Tuning a helical minibinder against arsenate reductase

The starting design is a 65-residue minibinder with three helices, and it lays its second and third helices against arsenate reductase from Streptomyces scopuliridis. The structures described here are computed, and each substitution is judged by how a structure prediction model rates the interface, so nothing has been measured in the lab.

Target sequence: MEIWINPACSKCTSALSVLDAEGAEYTVRRYLQDPPTVAELEELLTRLGLEPWDIARTGEIAATDLGLHTWSREASDRTRWITALAEHPSLIQRPIITADDGTAVVARTDAAIRSVLSPTPESDPA

Starting binder: MSPELERRYNAVVERYRRLYERGYHDAASYPEVLIEALRKGDVRAFERRLEIFEWIIEANEAAAN

Structure prediction before any mutation:
């Protein structure tokens, strides 16, 4: 599994602590220094079952500067949102865990973090 | 464990202690996670997690300034 980490984010360090306590094997993506491409974000969103605006941190300075709150959350603007996340990775909600079975979660709760530790992908293939 | 890894561990735990005293309580379980990896004899897991912990501490020391 891979986890996307901002080391200054308390939710990221909490997720790492849970993974380490459970003996999980993972790699770390330093996504602020090594940002995802548009293609990687499209893949991630498919795995998450989410839209780009669902993982956008609208409280960030970059979000204010772009006027992100004025953007439509319609299919016609989807690429615009994904491009913004790729160009401004601070906008991406974190941490993100991508599991080896092709699932992904926004790992901000204990339940979300633990959902990748016991992979029972009963609904993912649909 | 090599003397270099031991020095890095002791140094980063001391840096964490200073952050903790200043109110940074995130990653409080990380020193124990590192010790457990060492007790299991998994030196590569210890070193990998040590690098992550050093990265976390460095980022939060910078934010504290």
């Amino acid at each position: 599994m891979e986890i996307w980490i901002n080391p200054a984010c308390s939710k990221c360090t909490s997720a790492l602590s849970v993974l380490d306590a459970e003996g999980a094997e993972y790699t770390v993506r330093r996504y602020l220094q090594d940002p995802p491409t548009v293609a990687e974000l499209e893949e991630l969103l498919t795995r998450l079952g989410l839209e780009p605006w669902d993982i956008a941190r609208t409280g960030e300075i970059a979000a204010t500067d772009l006027g992100l709150h004025t953007w439509s959350r319609e299919a016609s603007d989807r690429t615009r949102w994904i491009t913004a996340l790729a160009e401004h990775p601070s906008l991406i909600q974190r941490p993100i865990i991508t599991a080896d079975d092709g699932t992904a979660v926004v790992a901000r709760t204990d339940a979300a973090i633990r959902s990748v530790l016991s992979p029972t992908p009963e609904s993912d293939p649909a | 464990m090599s003397p270099e890894l031991e020095r890095r561990y002791n140094a980063v735990v001391e840096r964490y202690r200073r952050l903790y005293e200043r109110g940074y309580h995130d990653a409080a379980s990380y020193p124990e996670v590192l010790i457990e990896a060492l007790r299991k004899g998994d030196v590569r897991a210890f070193e990998r997690r040590l690098e992550i912990f050093e990265w976390i501490i460095e980022a939060n020391e910078a934010a504290a300034n």

The binder's second helix follows a helix of the target. Binder D26 rests on target S10, binder S29 hydrogen bonds to target S17, and binder Y30 lies against target L16 while hydrogen bonding to target D20. That aspartate also touches binder V33 and forms a salt bridge with R49 of the binder's third helix.

The third helix goes on to cover neighboring loops and strands. Binder W55 lies across target I5, P7, V28 and R30, and binder I56, A59 and N60 gather around the same proline. Elsewhere, binder R48 and I52 reach target Y26, and binder D42 sits near a like charge, target E25.

Round 1. The first substitution is A59G, which removes the methyl group that the binder's third helix sets against target P7. It is predicted to be strongly deleterious, and the starting design remains the current lead. The variant cannot be placed on the target with confidence. Glycine gives up a nonpolar contact and makes a helix more flexible, and either could account for the loss.

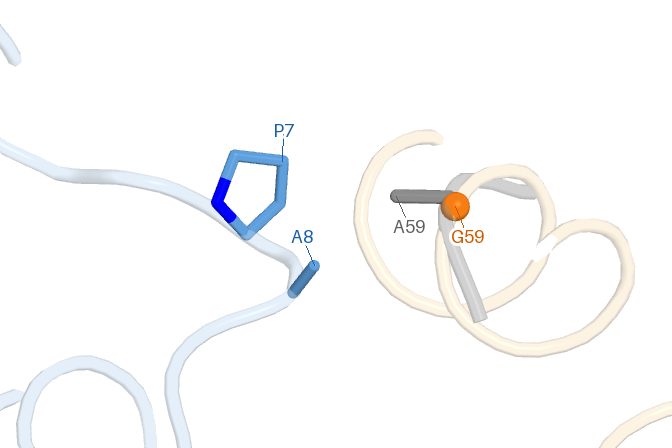
A59G laid onto the earlier design's pose, with the old side chain in gray, the new residue in orange, and target P7 and A8 in blue. Dashes in these pictures mark polar contacts in a single prediction; the text counts only contacts that most of the models share.

Round 2. D26G/R49Q/A59F/N60G changes four binder residues. In the lead, D26 touches target S10, R49 pairs with target D20, A59 meets target P7, and N60 hydrogen bonds to that proline's backbone. The prediction is strongly deleterious, so the set is dropped. No reliable binding arrangement emerges. Two glycines in helices, a lost charge and a bulky ring are all plausible causes, and this round cannot separate them.

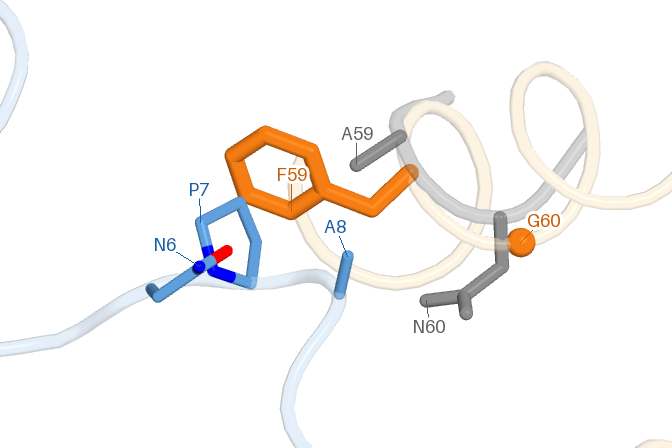
A59F and N60G laid onto the earlier design's pose, beside target N6, P7 and A8.

Round 3. Next comes P31L/L38K/E47R/R48M. Of these binder residues, only R48 has a steady target contact, a hydrogen bond to the backbone of target Y26. The combination is predicted to be beneficial and becomes the current lead. None of the new side chains consistently touches the target, so that bond is gone, but the backbone of binder Y30 gains one to target S17. A change in helix shape or surface charge may help the binder settle, though no single substitution can take the credit.

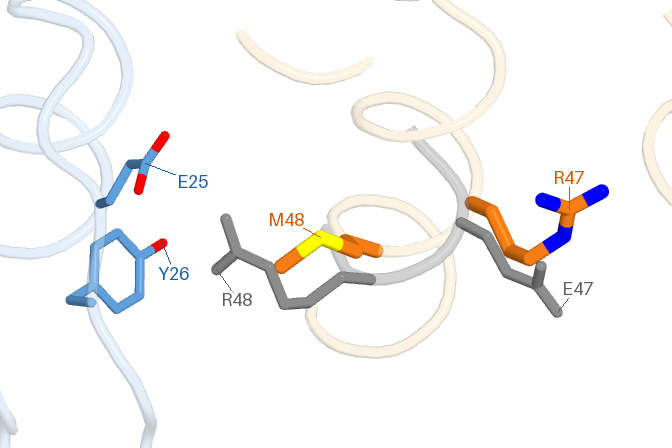
R48M and E47R, shown with target E25 and Y26.

Round 4. V33P puts proline in the binder's second helix, where valine rests against target S17 and D20. This is predicted to be strongly deleterious, and valine stays. The model finds no convincing placement for the variant. Proline lacks the backbone NH that a helical hydrogen bond needs, so it may distort the helix just where it meets the target.

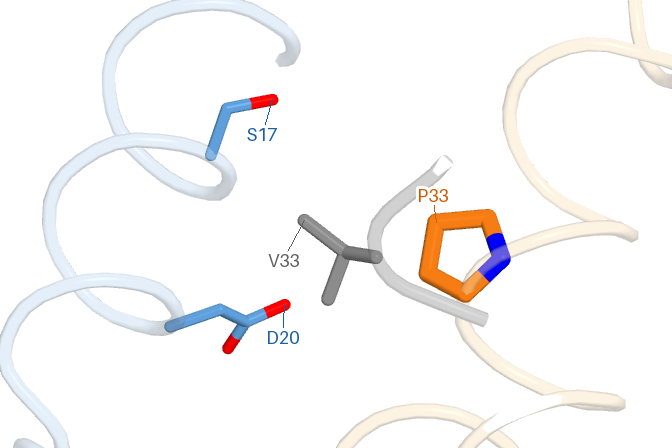
V33P next to target S17 and D20.

Round 5. Binder S29 hydrogen bonds to target S17, and S29Y replaces it with a much larger side chain that also carries a hydroxyl. The modelled effect is strongly deleterious, leaving the lead unchanged. Tyrosine leans on target S17 without the hydrogen bond, binder V33 loses its contact with that serine, and binder I52 gains one with target V28. The ring probably takes up too much room between the two helices and shifts the binder.

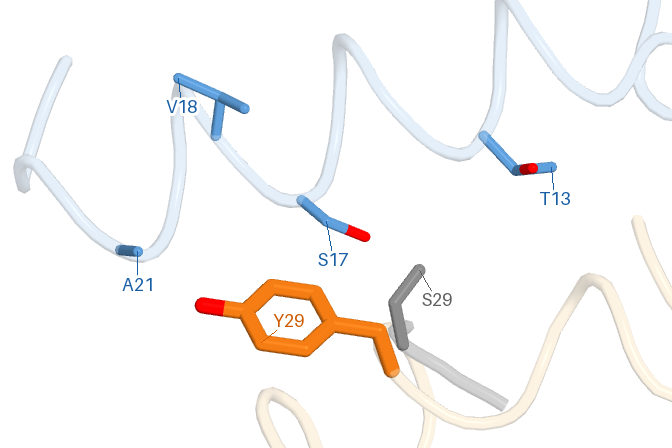
S29Y among target T13, S17, V18 and A21.

Round 6. A59L returns to the binder alanine that touches target P7, this time with a larger aliphatic side chain. Leucine is predicted to be strongly deleterious and is not kept. There is no dependable pose to inspect. Since glycine also fares badly, the likely explanation is a close fit against the proline, with room for a methyl group and little more.

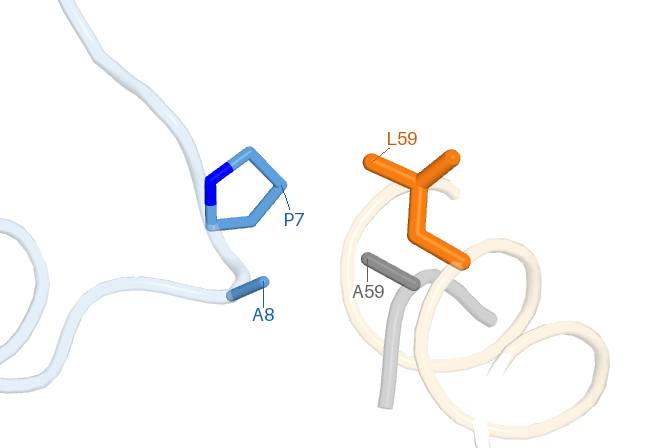
A59L beside target P7 and A8.

Round 7. D26K reverses the charge of the binder residue lying against target S10. The change is predicted to be deleterious, and the lead keeps its aspartate. Lysine still touches target S10, so the contacts do not explain the decline. Its positive charge or its long, flexible chain may suit this spot less well.

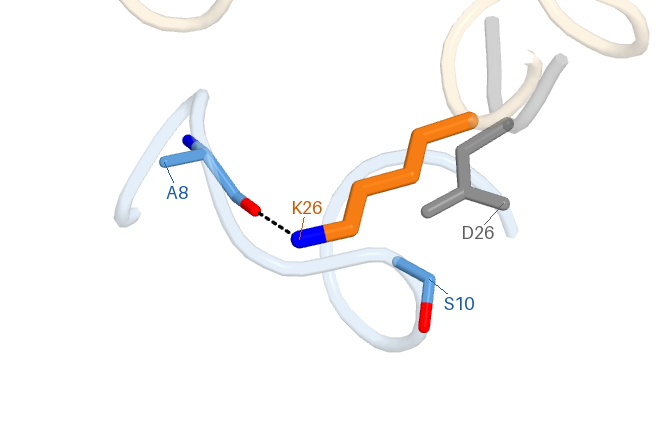
D26K with target A8 and S10.

Round 8. In the binder's third helix, I52 only grazes target L16, Y26 and V28, and I52L moves its branch point one carbon farther from the backbone. The substitution is predicted to be beneficial and joins the current lead. Leucine brushes the same residues just as lightly, while binder R49 gains a hydrogen bond to the backbone of target D20. The benefit may be indirect, since leucine generally suits a helix better than isoleucine and could help position the nearby arginine.

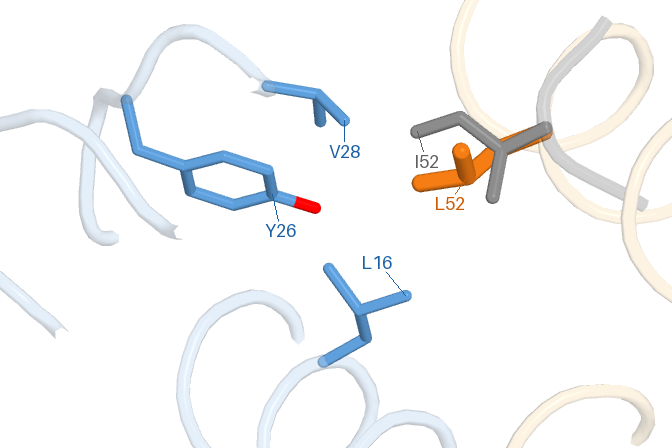
I52L facing target L16, Y26 and V28.

Round 9. E32P introduces proline into the binder's second helix, replacing a glutamate with no lasting target contact. The prediction is beneficial, and this variant takes over as the lead. Proline makes no steady contact either, but nearby hydrogen bonds rearrange: binder S29 gains one to target T13, while S29 and the backbone of binder Y30 each lose one to target S17. A local backbone adjustment may seat the helix better. The contrast with V33P suggests that proline's effect depends on exactly where in the helix it falls.

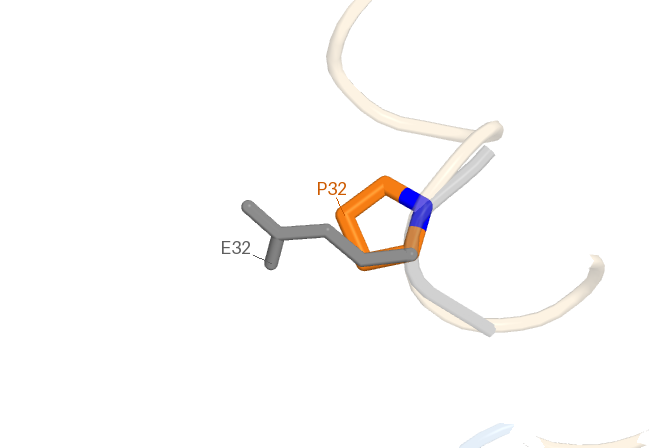
E32P on the binder, with no target residue close enough to be drawn.

Round 10. I56V trims one carbon from a residue of the binder's third helix that touches target T13 in the current lead. It is predicted to be strongly deleterious, so isoleucine is retained. The binder no longer has a trustworthy pose. Both side chains are nonpolar and branch next to the backbone, which points to isoleucine's extra reach as the feature that matters.

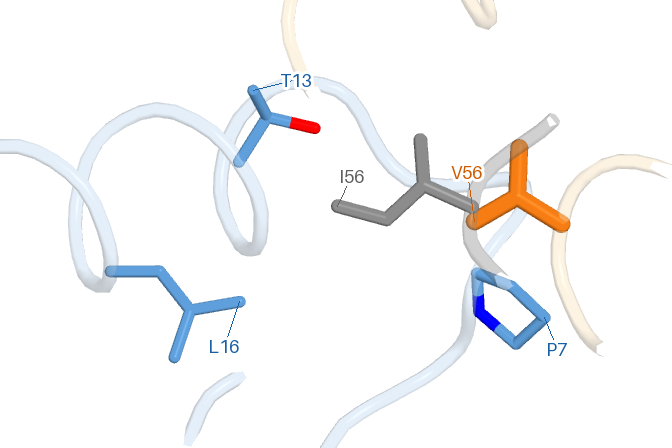
I56V near target P7, T13 and L16.

Round 11. Y30A/L52F/W55Y/A59W alters both contact helices. Binder Y30 lies against target L16, S17 and D20 and hydrogen bonds to the last, while binder L52 skims target L16, D20, Y26 and V28. Binder W55 covers target I5, P7, V28 and R30, and binder A59 meets target P7 and A8. Together the substitutions are predicted to be strongly deleterious, and none is carried forward. The model cannot settle on a complex. Tryptophan at binder position 59 is a reasonable suspect given A59L, but the other changes could matter as much.

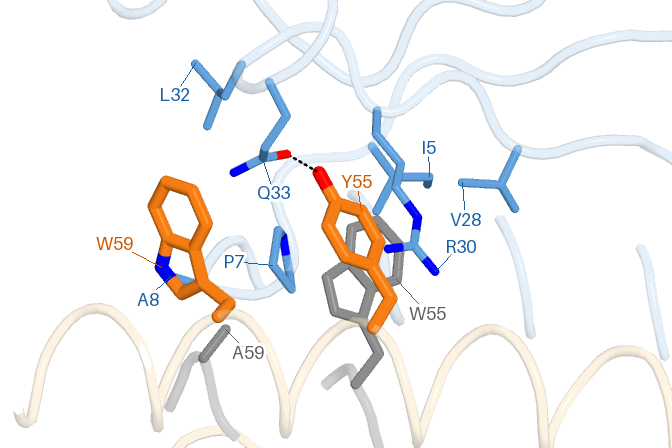
W55Y and A59W with target residues including I5, P7, A8, V28 and R30.

Round 12. E4Y swaps a glutamate for tyrosine in the binder's first helix, at a position with no steady target contact. The effect is predicted to be neutral, and the current lead stands. Tyrosine does not engage the target either, which probably explains why the exchange matters so little.

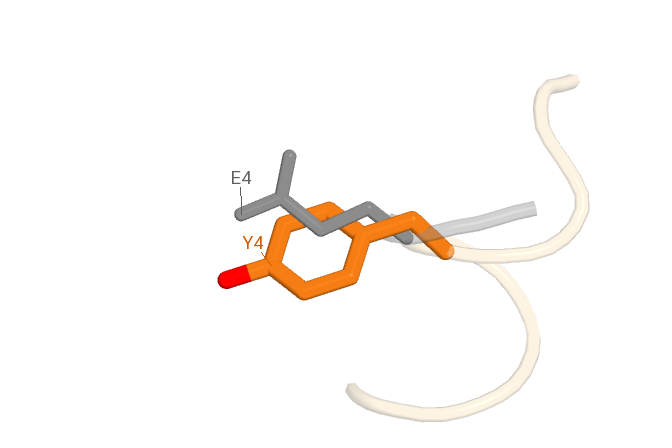
E4Y on the binder, with no target residue near enough to show.

Round 13. Binder D26 touches target S10 and makes a backbone hydrogen bond to target T13, and D26T exchanges it for a short, uncharged, branched residue. Threonine is predicted to be beneficial and enters the lead. It keeps both interactions and adds contact with target C9, although binder A59 loses touch with target A8. Its methyl group may fit against the cysteine better than the charged side chain of either aspartate or lysine.

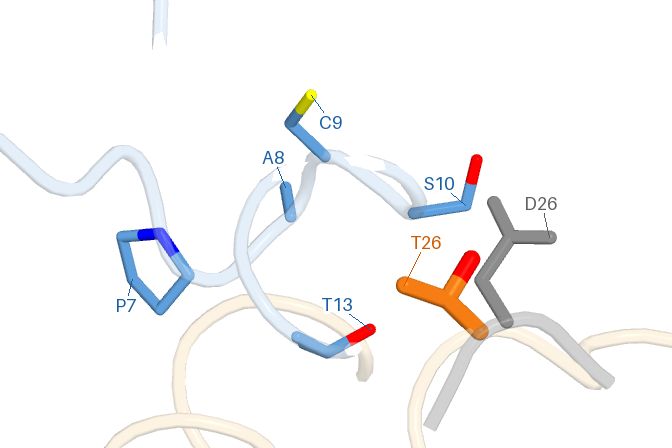
D26T alongside target P7, A8, C9, S10 and T13.

Round 14. Y30Q puts a flexible amide in place of the binder tyrosine that spans target L16, S17 and D20 and hydrogen bonds to the aspartate. The predicted result is strongly deleterious, so tyrosine stays. Glutamine still touches target L16 and bonds to target S17, but no longer engages target D20. Binder S29 loses hydrogen bonds to target T13 and the backbone of target S14, and binder T26 shifts its packing from target C9 to T13. New contacts from binder R49 to target Y26 and binder A59 to target A8 apparently do not compensate. The ring likely both grips the target helix and keeps its own neighbors aligned.

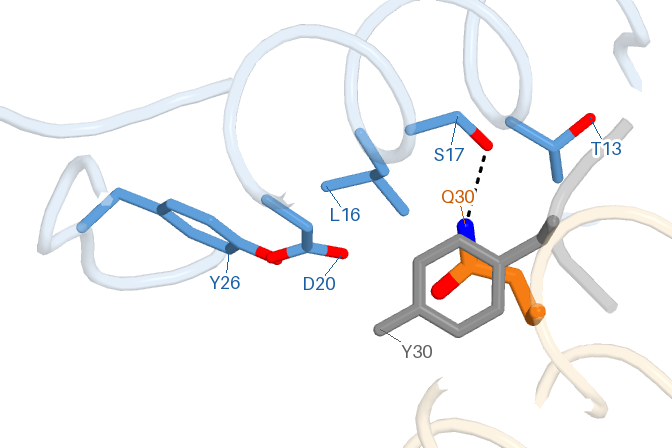
Y30Q with target T13, L16, S17, D20 and Y26.

Round 15. S29I/R47E/W55Y/N60I changes three contact residues along with binder R47, which has no steady partner on the target. Binder S29 hydrogen bonds with target T13, S14 and S17, binder W55 covers the patch around target P7 and V28, and binder N60 bonds to that proline's backbone. This set is predicted to be strongly deleterious and is discarded. Its placement is too uncertain to read contacts from. Isoleucine side chains cannot hydrogen bond and tyrosine covers less area than tryptophan, but the individual effects remain unknown.

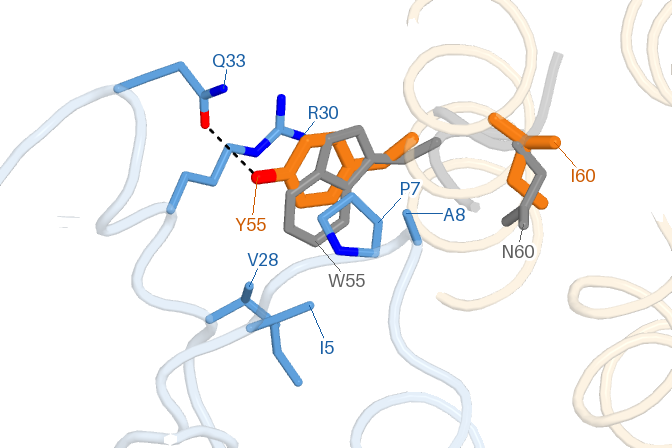
W55Y and N60I near target I5, P7, A8, V28, R30 and Q33.

Round 16. Binder R49 lies against target D20, forms a salt bridge with it and hydrogen bonds to its backbone. R49E reverses the charge. The prediction is strongly deleterious, and the lead keeps arginine. No credible complex is found for the variant, probably because an attractive pair of charges has become two carboxylates that repel.

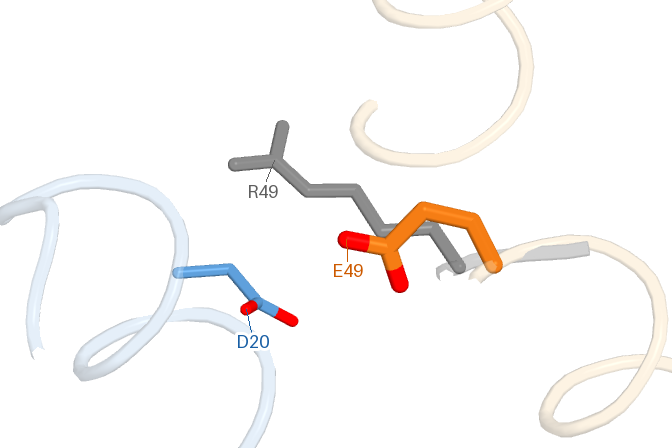
R49E opposite target D20.

Round 17. R49Q replaces the same binder arginine, the partner of target D20, with an uncharged polar residue. It is predicted to be deleterious, though less so than glutamate, and is not adopted. Glutamine remains against the aspartate but makes neither the salt bridge nor the backbone hydrogen bond. The order of positive, then uncharged, then negative suggests that charge complementarity matters here.

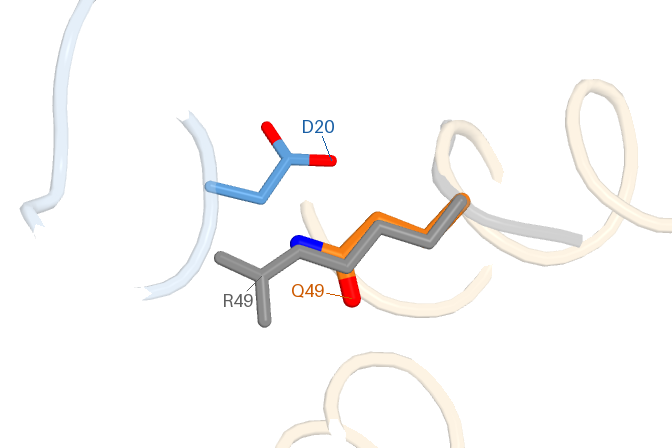
R49Q beside target D20.

The best design overall is the lead from round 13, which carries D26T/P31L/E32P/L38K/E47R/R48M/I52L. Relative to the start, these substitutions together are predicted to be strongly beneficial, and the interface is modelled with confidence.

Final binder: MSPELERRYNAVVERYRRLYERGYHTAASYLPVLIEAKRKGDVRAFRMRLELFEWIIEANEAAAN

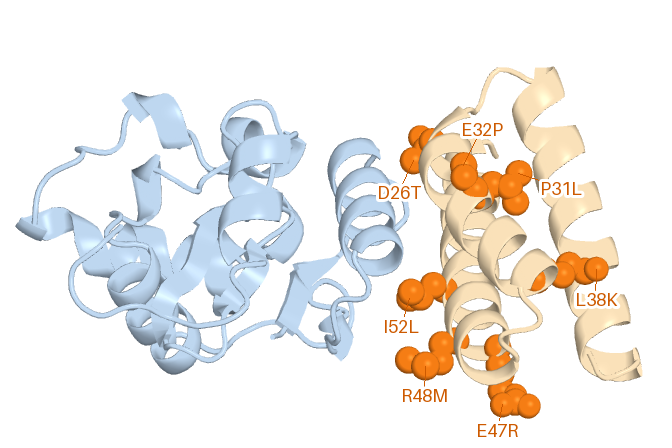
The whole final complex, with the target in pale blue, the binder in pale orange, and side chains that differ from the start as orange spheres.

Along the target helix, the predictions favor a binder that surrounds target D20. That means arginine at binder position 49 for the salt bridge, tyrosine at 30 for ring packing and a hydrogen bond, and valine at 33 for nonpolar contact. Nearby, they favor small side chains bearing a hydroxyl: binder S29 to hydrogen bond with the target helix, and binder T26 to sit against target C9 and S10.

Around target P7, the predicted preference is for a close nonpolar fit, with isoleucine at binder position 56 and alanine at 59. Binder W55 supplies broad coverage and binder N60 a hydrogen bond to the target backbone, although neither is tested alone. Leucine is favored over isoleucine at binder position 52, next to target L16. Positions without direct contact can help as well, as proline at binder position 32 appears to do.

On the binder, the predictions argue against removing or reversing the charge at 49, giving up the ring at 30, adding bulk at 29, shortening 56, and making 59 either larger or smaller. They also disfavor lysine at 26 and proline at 33. The designs they favor keep the central contacts and adjust the residues around them.